# A minibinder on the C-terminal surface of a GIY-YIG domain protein

The surface covered by this binder lies toward the C-terminal end of a GIY-YIG domain-containing protein from an unclassified Candidatus Tectomicrobia organism. It is a patch of helix and loop, rich in arginine and lysine, with small and hydrophobic residues between the charges. None of the binders here was made or assayed, and all structures and outcomes were computed.

Target sequence: MNRCTRVTFSGSSGADYQFEVYPLDSIFNDFAAVYMFTKRSEGADGQGRHTAVYIGESEELGARLSEQDVLKSAERYKFNCVCVYREDDEDLRAAAEADLRKRYKPKGNGRAHLLN

Starting binder, 94 residues: SLVEEAKKVRFQSEEEKLRWWEIAGAVLVRYMRSAGFSEEKVEEAAKLFLKVRDYYLMQDSGEEFVEALRDFLEDFLEEEQQNRVLERFAAAVQ

This is the structural model for those sequences.
């Protein structure tokens, strides 16, 4: 799989958000983003399907992902991708996170060790 | 069982869900104290449960709510203890 692929998630509003997909061991600079932990499953034709496990946001993505200990969390909560949607505007970022959380209600957002 | 009856509920209001979430927190804390957990562990669990409130308020049914609660308890409790907390919770929301 190409490390620099993209996937679109639609929120409950119908808005589309194009995320960049990264491996779990990726290192990120500190920039503002909405992020998702997903479990990607391959279909017979090589097309990926992503199940949302966790949705969060941060003004400083690199620091936030370090705090969550992504590799350990991925083993515990069964996800294999970090998906990133950069959004510098605080209000738009919060709205996107809320829109996506409402749509997908990811089970990881109820788990103690993934809390934002 | 009371847990199975709780799962059948379809929430009619945000106030009903909030009450369920508040009861779940109280039951968890009381159970952990009675089971001999340190106050530090009890306070940690309570703080984390406060942070997940919005996720619980998104659940539309007792089944979704109970599933979320069991998933949360897995981070702190063994399966038998999880079952006891769920039973006490289900009794309290009657």
């Amino acid at each position: 799989m190409n490390r620099c692929t993209r996937v679109t998630f639609s929120g409950s509003s119908g808005a589309d958000y194009q995320f960049e997909v990264y491996p779990l061991d990726s290192i990120f600079n500190d920039f503002a983003a909405v992020y998702m932990f997903t479990k990607r499953s391959e279909g017979a034709d090589g097309q990926g399907r992503h199940t949302a496990v966790y949705i969060g946001e941060s003004e400083e993505l690199g620091a936030r992902l370090s705090e969550q200990d992504v590799l350990k969390s991925a083993e515990r909560y069964k996800f294999n991708c970090v998906c990133v949607y950069r959004e510098d505007d605080e209000d738009l970022r919060a709205a996107a996170e809320a829109d996506l959380r409402k749509r997908y209600k990811p089970k990881g957002n109820g788990r103690a060790h993934l809390l934002n | 069982s009371l847990v199975e009856e709780a799962k059948k509920v379809r929430f009619q209001s945000e106030e009903e869900k909030l009450r369920w979430w508040e009861i779940a927190g109280a039951v968890l804390v009381r159970y952990m104290r009675s089971a001999g957990f340190s106050e530090e562990k009890v306070e940690e669990a309570a703080k984390l449960f406060l942070k997940v409130r919005d996720y619980y308020l998104m659940q539309d049914s007792g089944e979704e709510f109970v599933e979320a609660l069991r998933d949360f308890l897995e981070d702190f409790l063994e399966e038998e203890q999880q079952n006891r907390v769920l039973e006490r919770f289900a009794a309290a929301v009657q």

The starting binder faced this patch with helices 3 and 4 and the loop between them. Each candidate was built from, and compared with, the best design so far, called the reference.

## Helix 3 and the target's Leu115

The first candidate, R30E/V52S, ranked higher than the starting design. Binder position 30, in helix 2, had no lasting target contact as arginine or glutamate. In helix 3, Val52 had rested on the target's Gly110 and Leu115, whereas the smaller, polar serine only grazed Leu115. The binder's Tyr55 also lost its packing against target Lys105.

These losses did not explain the gain. Trading a positive charge for a negative one may have suited so basic a target, but neither substitution was tried alone. Both were carried into the new reference.

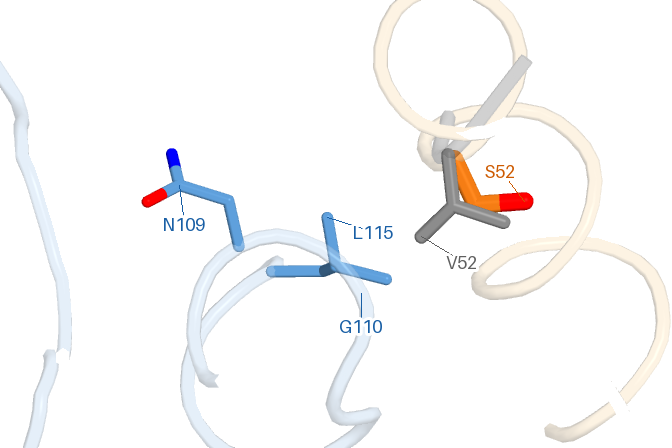
V52S near target Asn109, Gly110 and Leu115, with the old side chain in gray, the new one in orange and target residues in blue. These views use one predicted model apiece and draw its polar contacts as dashes; the text goes by what most predictions agree on, which may be fewer bonds.

## Helix 4 and the basic patch

E67I/D75N, both in helix 4, scored far below the reference. The binder's Glu67 had formed a salt bridge with target Lys107. Its Asp75 had paired with the target's Arg76 and Arg111, hydrogen-bonded to Tyr77 and the Ala112 backbone, and lain against Tyr77, Ala112 and His113. The candidate could not be placed reliably on the target. Neither isoleucine nor asparagine carries a charge, so lost salt bridges were a likely cause, though the two effects could not be separated.

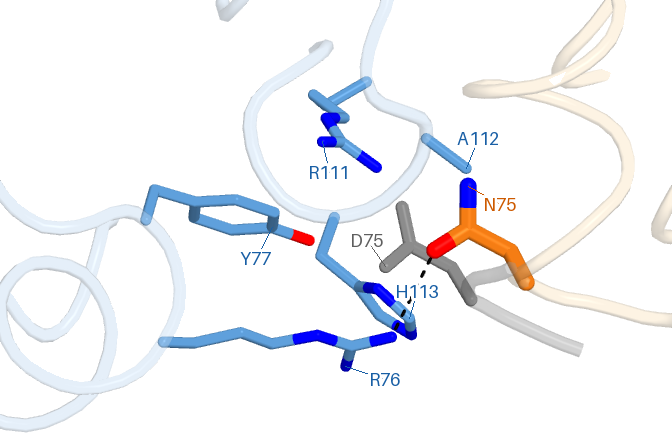
D75N among target Arg76, Tyr77, Arg111, Ala112 and His113.

With F76I, also in helix 4, predicted affinity rose. The binder's phenylalanine had packed against target Ala112, which the isoleucine merely brushed. Next door, binder Asp75 gained a hydrogen bond from its backbone to target His113, while binder Tyr55 lost contact with Pro106. Removing the bulky ring may have let this part of the helix settle more favorably. F76I joined R30E and V52S in the reference.

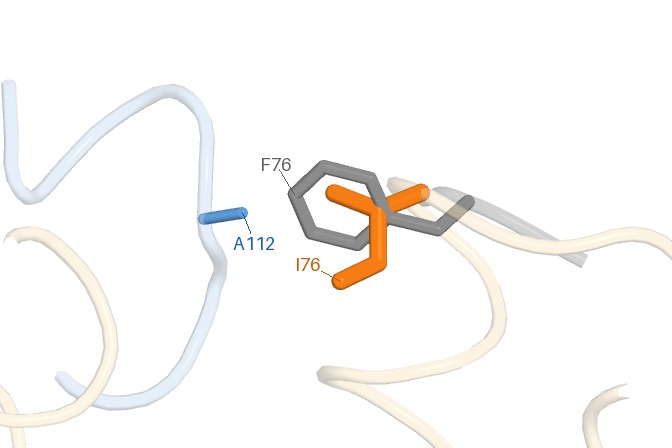
F76I beside target Ala112.

## The binder beyond the contact face

A91R left the ranking about where it was. This helix 5 position made no persistent contact with the target before or after, which was probably why a long, charged side chain was tolerated.

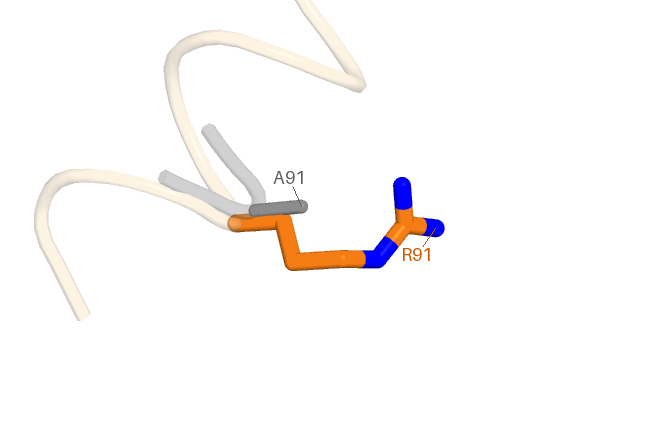
A91R, with no target residue close enough to draw.

Predicted affinity held steady with V9T/R10Q. Both positions lay in a binder loop and stayed clear of the target. The binder's Leu48 picked up a contact with target Asn116, with no evident benefit.

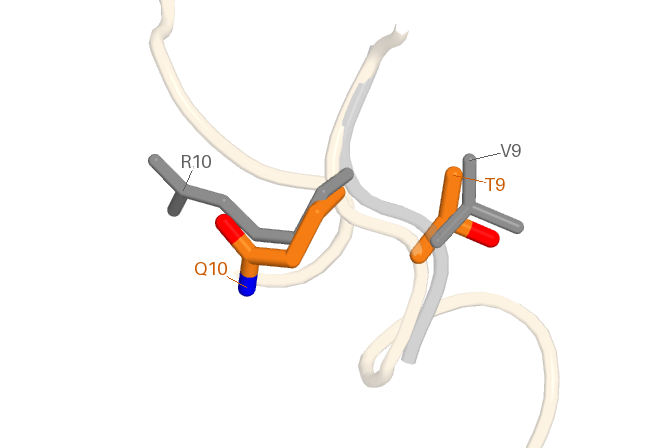
V9T/R10Q, with no target residue within drawing range.

R10Q/R53E ranked far lower than the reference. Neither the loop position nor position 53 in helix 3 held a target contact, before or after. Yet the binder shifted on the target, losing the packing of Met58 against target Lys105 and the backbone hydrogen bond from Asp75 to target His113. Since R10Q had been tolerated alongside V9T, suspicion fell on R53E, although it was never tried alone. Reversing that charge might have disturbed the binder's own structure.

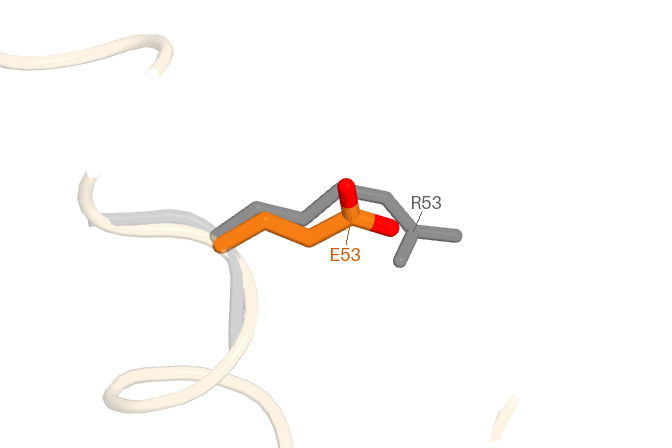
R53E, with the old binder laid onto the new pose and no target residue near enough to draw.

## Around the target's Arg76 and Arg111

E74D scored about level with the reference. In helix 4, the binder's Glu74 had formed a salt bridge with target Arg111. Aspartate kept the charge but, being one carbon shorter, only skimmed Arg76 and Arg111. That particular salt bridge appeared dispensable as long as an acid stayed nearby.

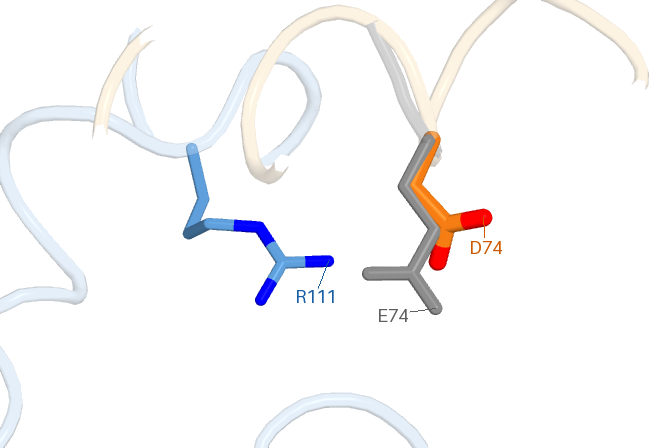
E74D beside target Arg111.

Predicted affinity fell sharply with D75Y, and no dependable binding pose emerged. The binder's aspartate had engaged the target's Arg76 and Arg111 while accepting hydrogen bonds from Tyr77 and the Ala112 backbone. Tyrosine is neutral and much larger, so it presumably could neither balance the charges nor fit the same space. Here a single substitution at position 75 was enough to do the damage.

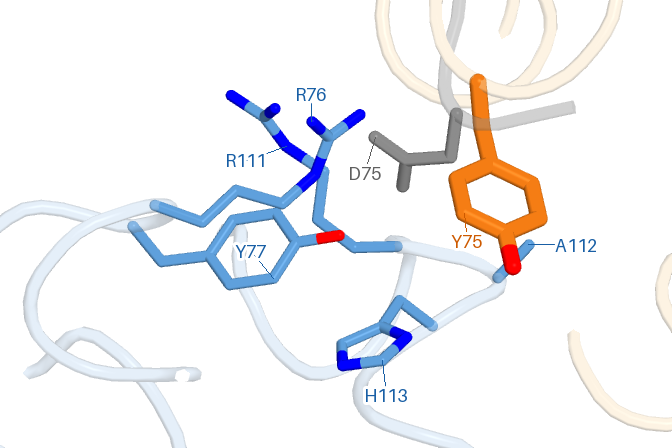
D75Y among target Arg76, Tyr77, Arg111, Ala112 and His113.

The pair E74D/R88L made no real difference to the ranking. Binder Asp74 again gave up the salt bridge to target Arg111 for glancing contact with Arg76 and Arg111. Position 88, in helix 5, stayed off the target as either arginine or leucine.

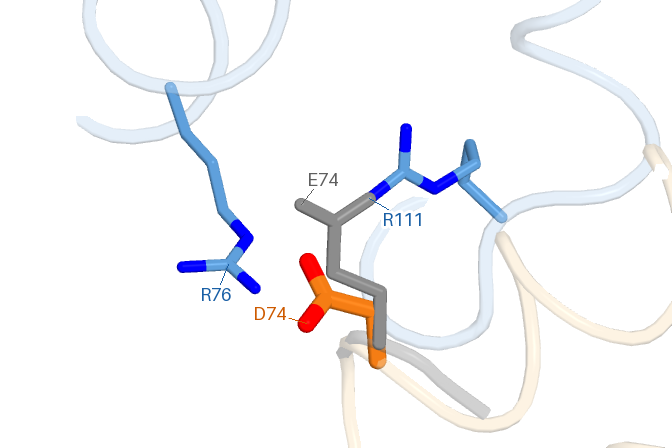
E74D with target Arg76 and Arg111.

## Helix 5 and the contact helices

N83E ranked about even with the reference. Neither side chain at this helix 5 position engaged the target, and the extra negative charge brought no apparent reward.

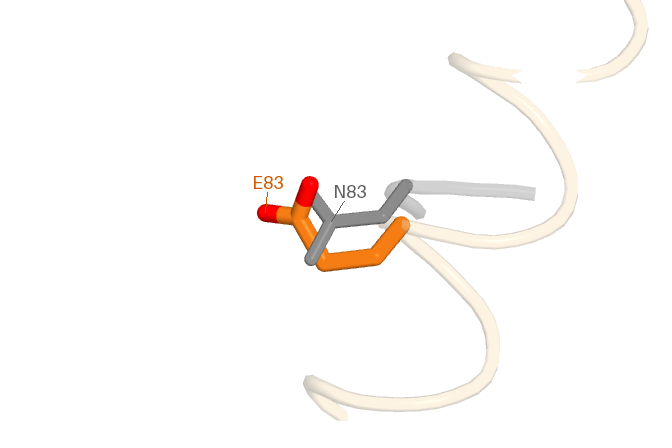
N83E, with no target residue close enough to show.

K51E, in helix 3, scored below the reference. The binder's lysine had leaned on target Leu115, and the glutamate did too, so the contacts left the drop unexplained. Lysine's longer hydrocarbon stem may have covered the leucine better, or its charge may have mattered locally. Adding acid was evidently no general recipe for this basic target.

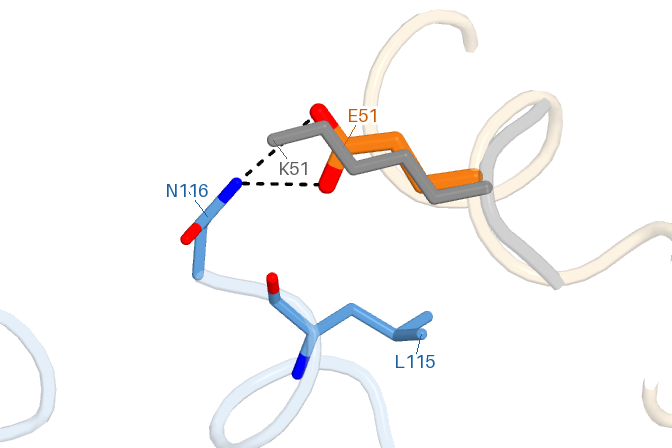
K51E next to target Leu115 and Asn116.

For Y55R/D71R, predicted affinity fell steeply. The binder's Tyr55, in helix 3, had lain across target Lys107, Asn109 and Gly110. Its Asp71, in helix 4, had packed against target Arg111 and hydrogen-bonded to it through its own backbone. The candidate had no trustworthy pose. Losing a flat ring and bringing arginines up to a positive surface could each have contributed.

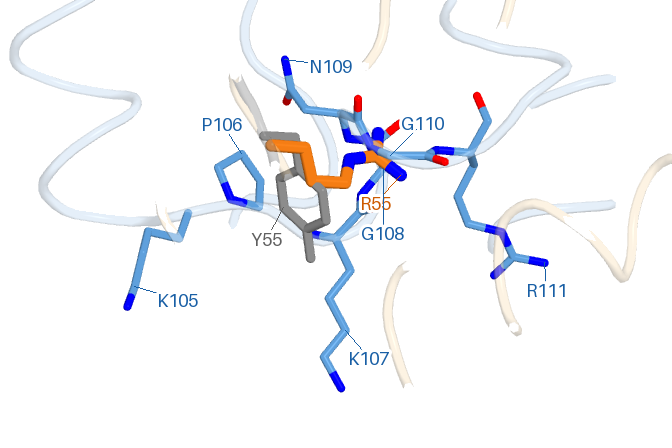
Y55R by the target stretch from Lys105 to Arg111, with the variant laid onto the earlier design's pose.

E74D/R84E left predicted affinity essentially unchanged. The shorter acid at binder position 74 once more traded its salt bridge with target Arg111 for light contact with Arg76 and Arg111. The charge reversal at 84, in helix 5, involved no stable target contact.

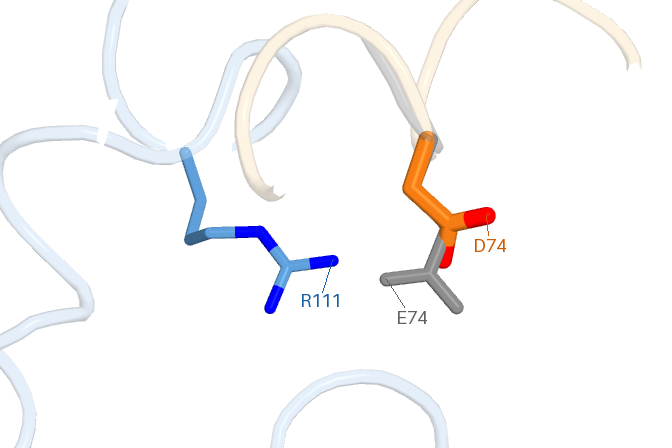
E74D near target Arg111.

## Along the target's Lys105 to Asn116

S52N/D71N ranked lower than the reference. Where the binder's Ser52 had just grazed target Leu115, asparagine packed on Gly110 and hydrogen-bonded to Asn116 and to the backbones of Gly110 and Arg111. Binder Asn71 kept the aspartate's contacts with Arg111 but lacked its charge.

Other contacts moved as well. Binder Tyr55 left target Lys107 to pack against Lys105 and Pro106, adding a hydrogen bond to the Lys105 backbone, and binder Leu48 and Lys51 both came off target Leu115. The new hydrogen bonds may not have repaid the lost hydrophobic packing or the missing charge, and the cost could not be assigned to either substitution.

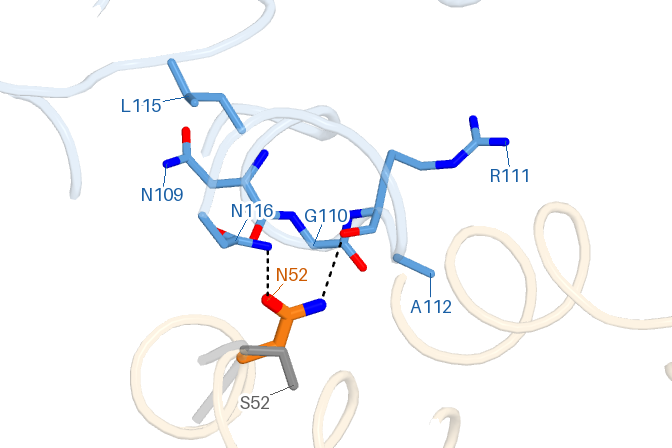
S52N among target Asn109, Gly110, Arg111, Ala112, Leu115 and Asn116.

D75P scored far below the reference. The binder's aspartate had bridged target Arg76 and Arg111 within a web of hydrogen bonds, and the proline variant could not be positioned with confidence. Like asparagine and tyrosine, proline lacks the negative charge, which suggested a shared cause. It also has no backbone NH and may have distorted helix 4.

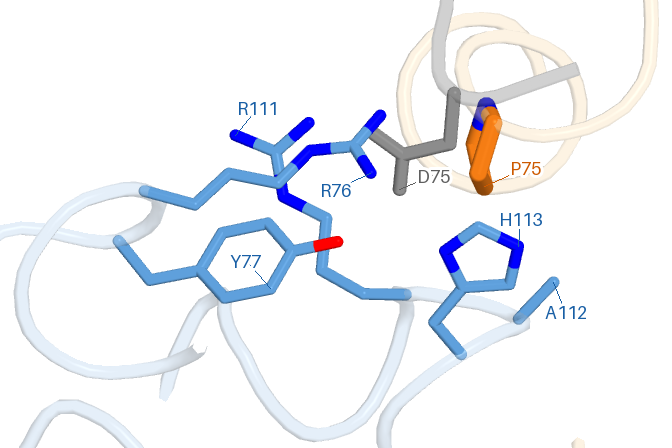
D75P among target Arg76, Tyr77, Arg111, Ala112 and His113.

Y55Q/D71Q brought a large fall in predicted affinity. Binder Tyr55 had covered target Lys107, Asn109 and Gly110, and binder Asp71 had held Arg111, but the glutamine version gave no reliable pose. Glutamine is neutral, so added positive charge could not account for both this result and that of the arginine pair. Loss of the ring, the acid or both was the simpler explanation.

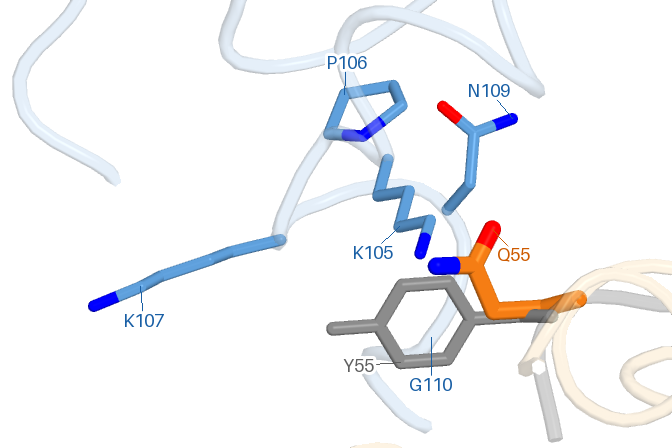
Y55Q near target Lys105, Pro106, Lys107, Asn109 and Gly110.

L48I ranked about the same as the reference. In helix 3, the binder's isoleucine kept the leucine's packing against target Ala112 and Leu115 and also reached Asn116. Either branched hydrophobic side chain seemed to suit this nonpolar spot.

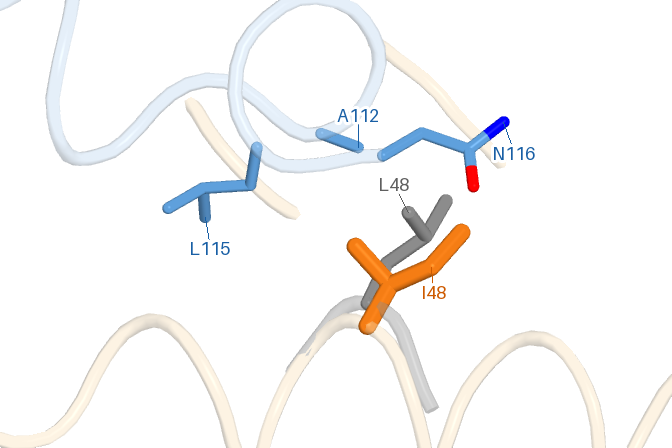
L48I beside target Ala112, Leu115 and Asn116.

## The design as a whole

The best design overall carried R30E/V52S/F76I. It ranked far higher than the start and had a confidently predicted interface.

Final binder: SLVEEAKKVRFQSEEEKLRWWEIAGAVLVEYMRSAGFSEEKVEEAAKLFLKSRDYYLMQDSGEEFVEALRDFLEDILEEEQQNRVLERFAAAVQ

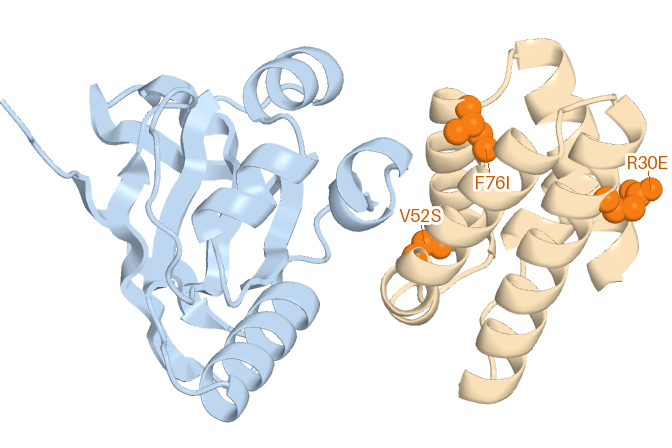
The final complex, with the target in pale blue, the binder in pale orange and side chains that differ from the start as orange spheres.

## What this target wants from a binder

The predictions favored, most clearly, a small acid at binder position 75, where aspartate met the target's Arg76, Tyr77 and Arg111. They also favored keeping the ring of Tyr55 over target Lys107, Asn109 and Gly110, together with Asp71 against Arg111, although those two were never changed singly. Binder Asp60 and Glu67 paired with target Lys105 and Lys107, and Met58 lay against Arg101 and Lys105, but their individual worth went untested. Position 74 accepted either acid.

On the nonpolar side, binder Leu48 and Phe72 covered target Ala112 and Leu115, with isoleucine serving about as well at 48. The predictions preferred lysine to glutamate at 51 and isoleucine to phenylalanine at 76. Serine at 52 was favored as part of a pair with Glu30, while the helix 5 substitutions made little difference.

The changes to avoid, by these predictions, were removing the charge at 75, replacing Tyr55 and Asp71 together, pairing asparagines at 52 and 71, and probably reversing the charge of Arg53, even though it made no lasting contact with the target.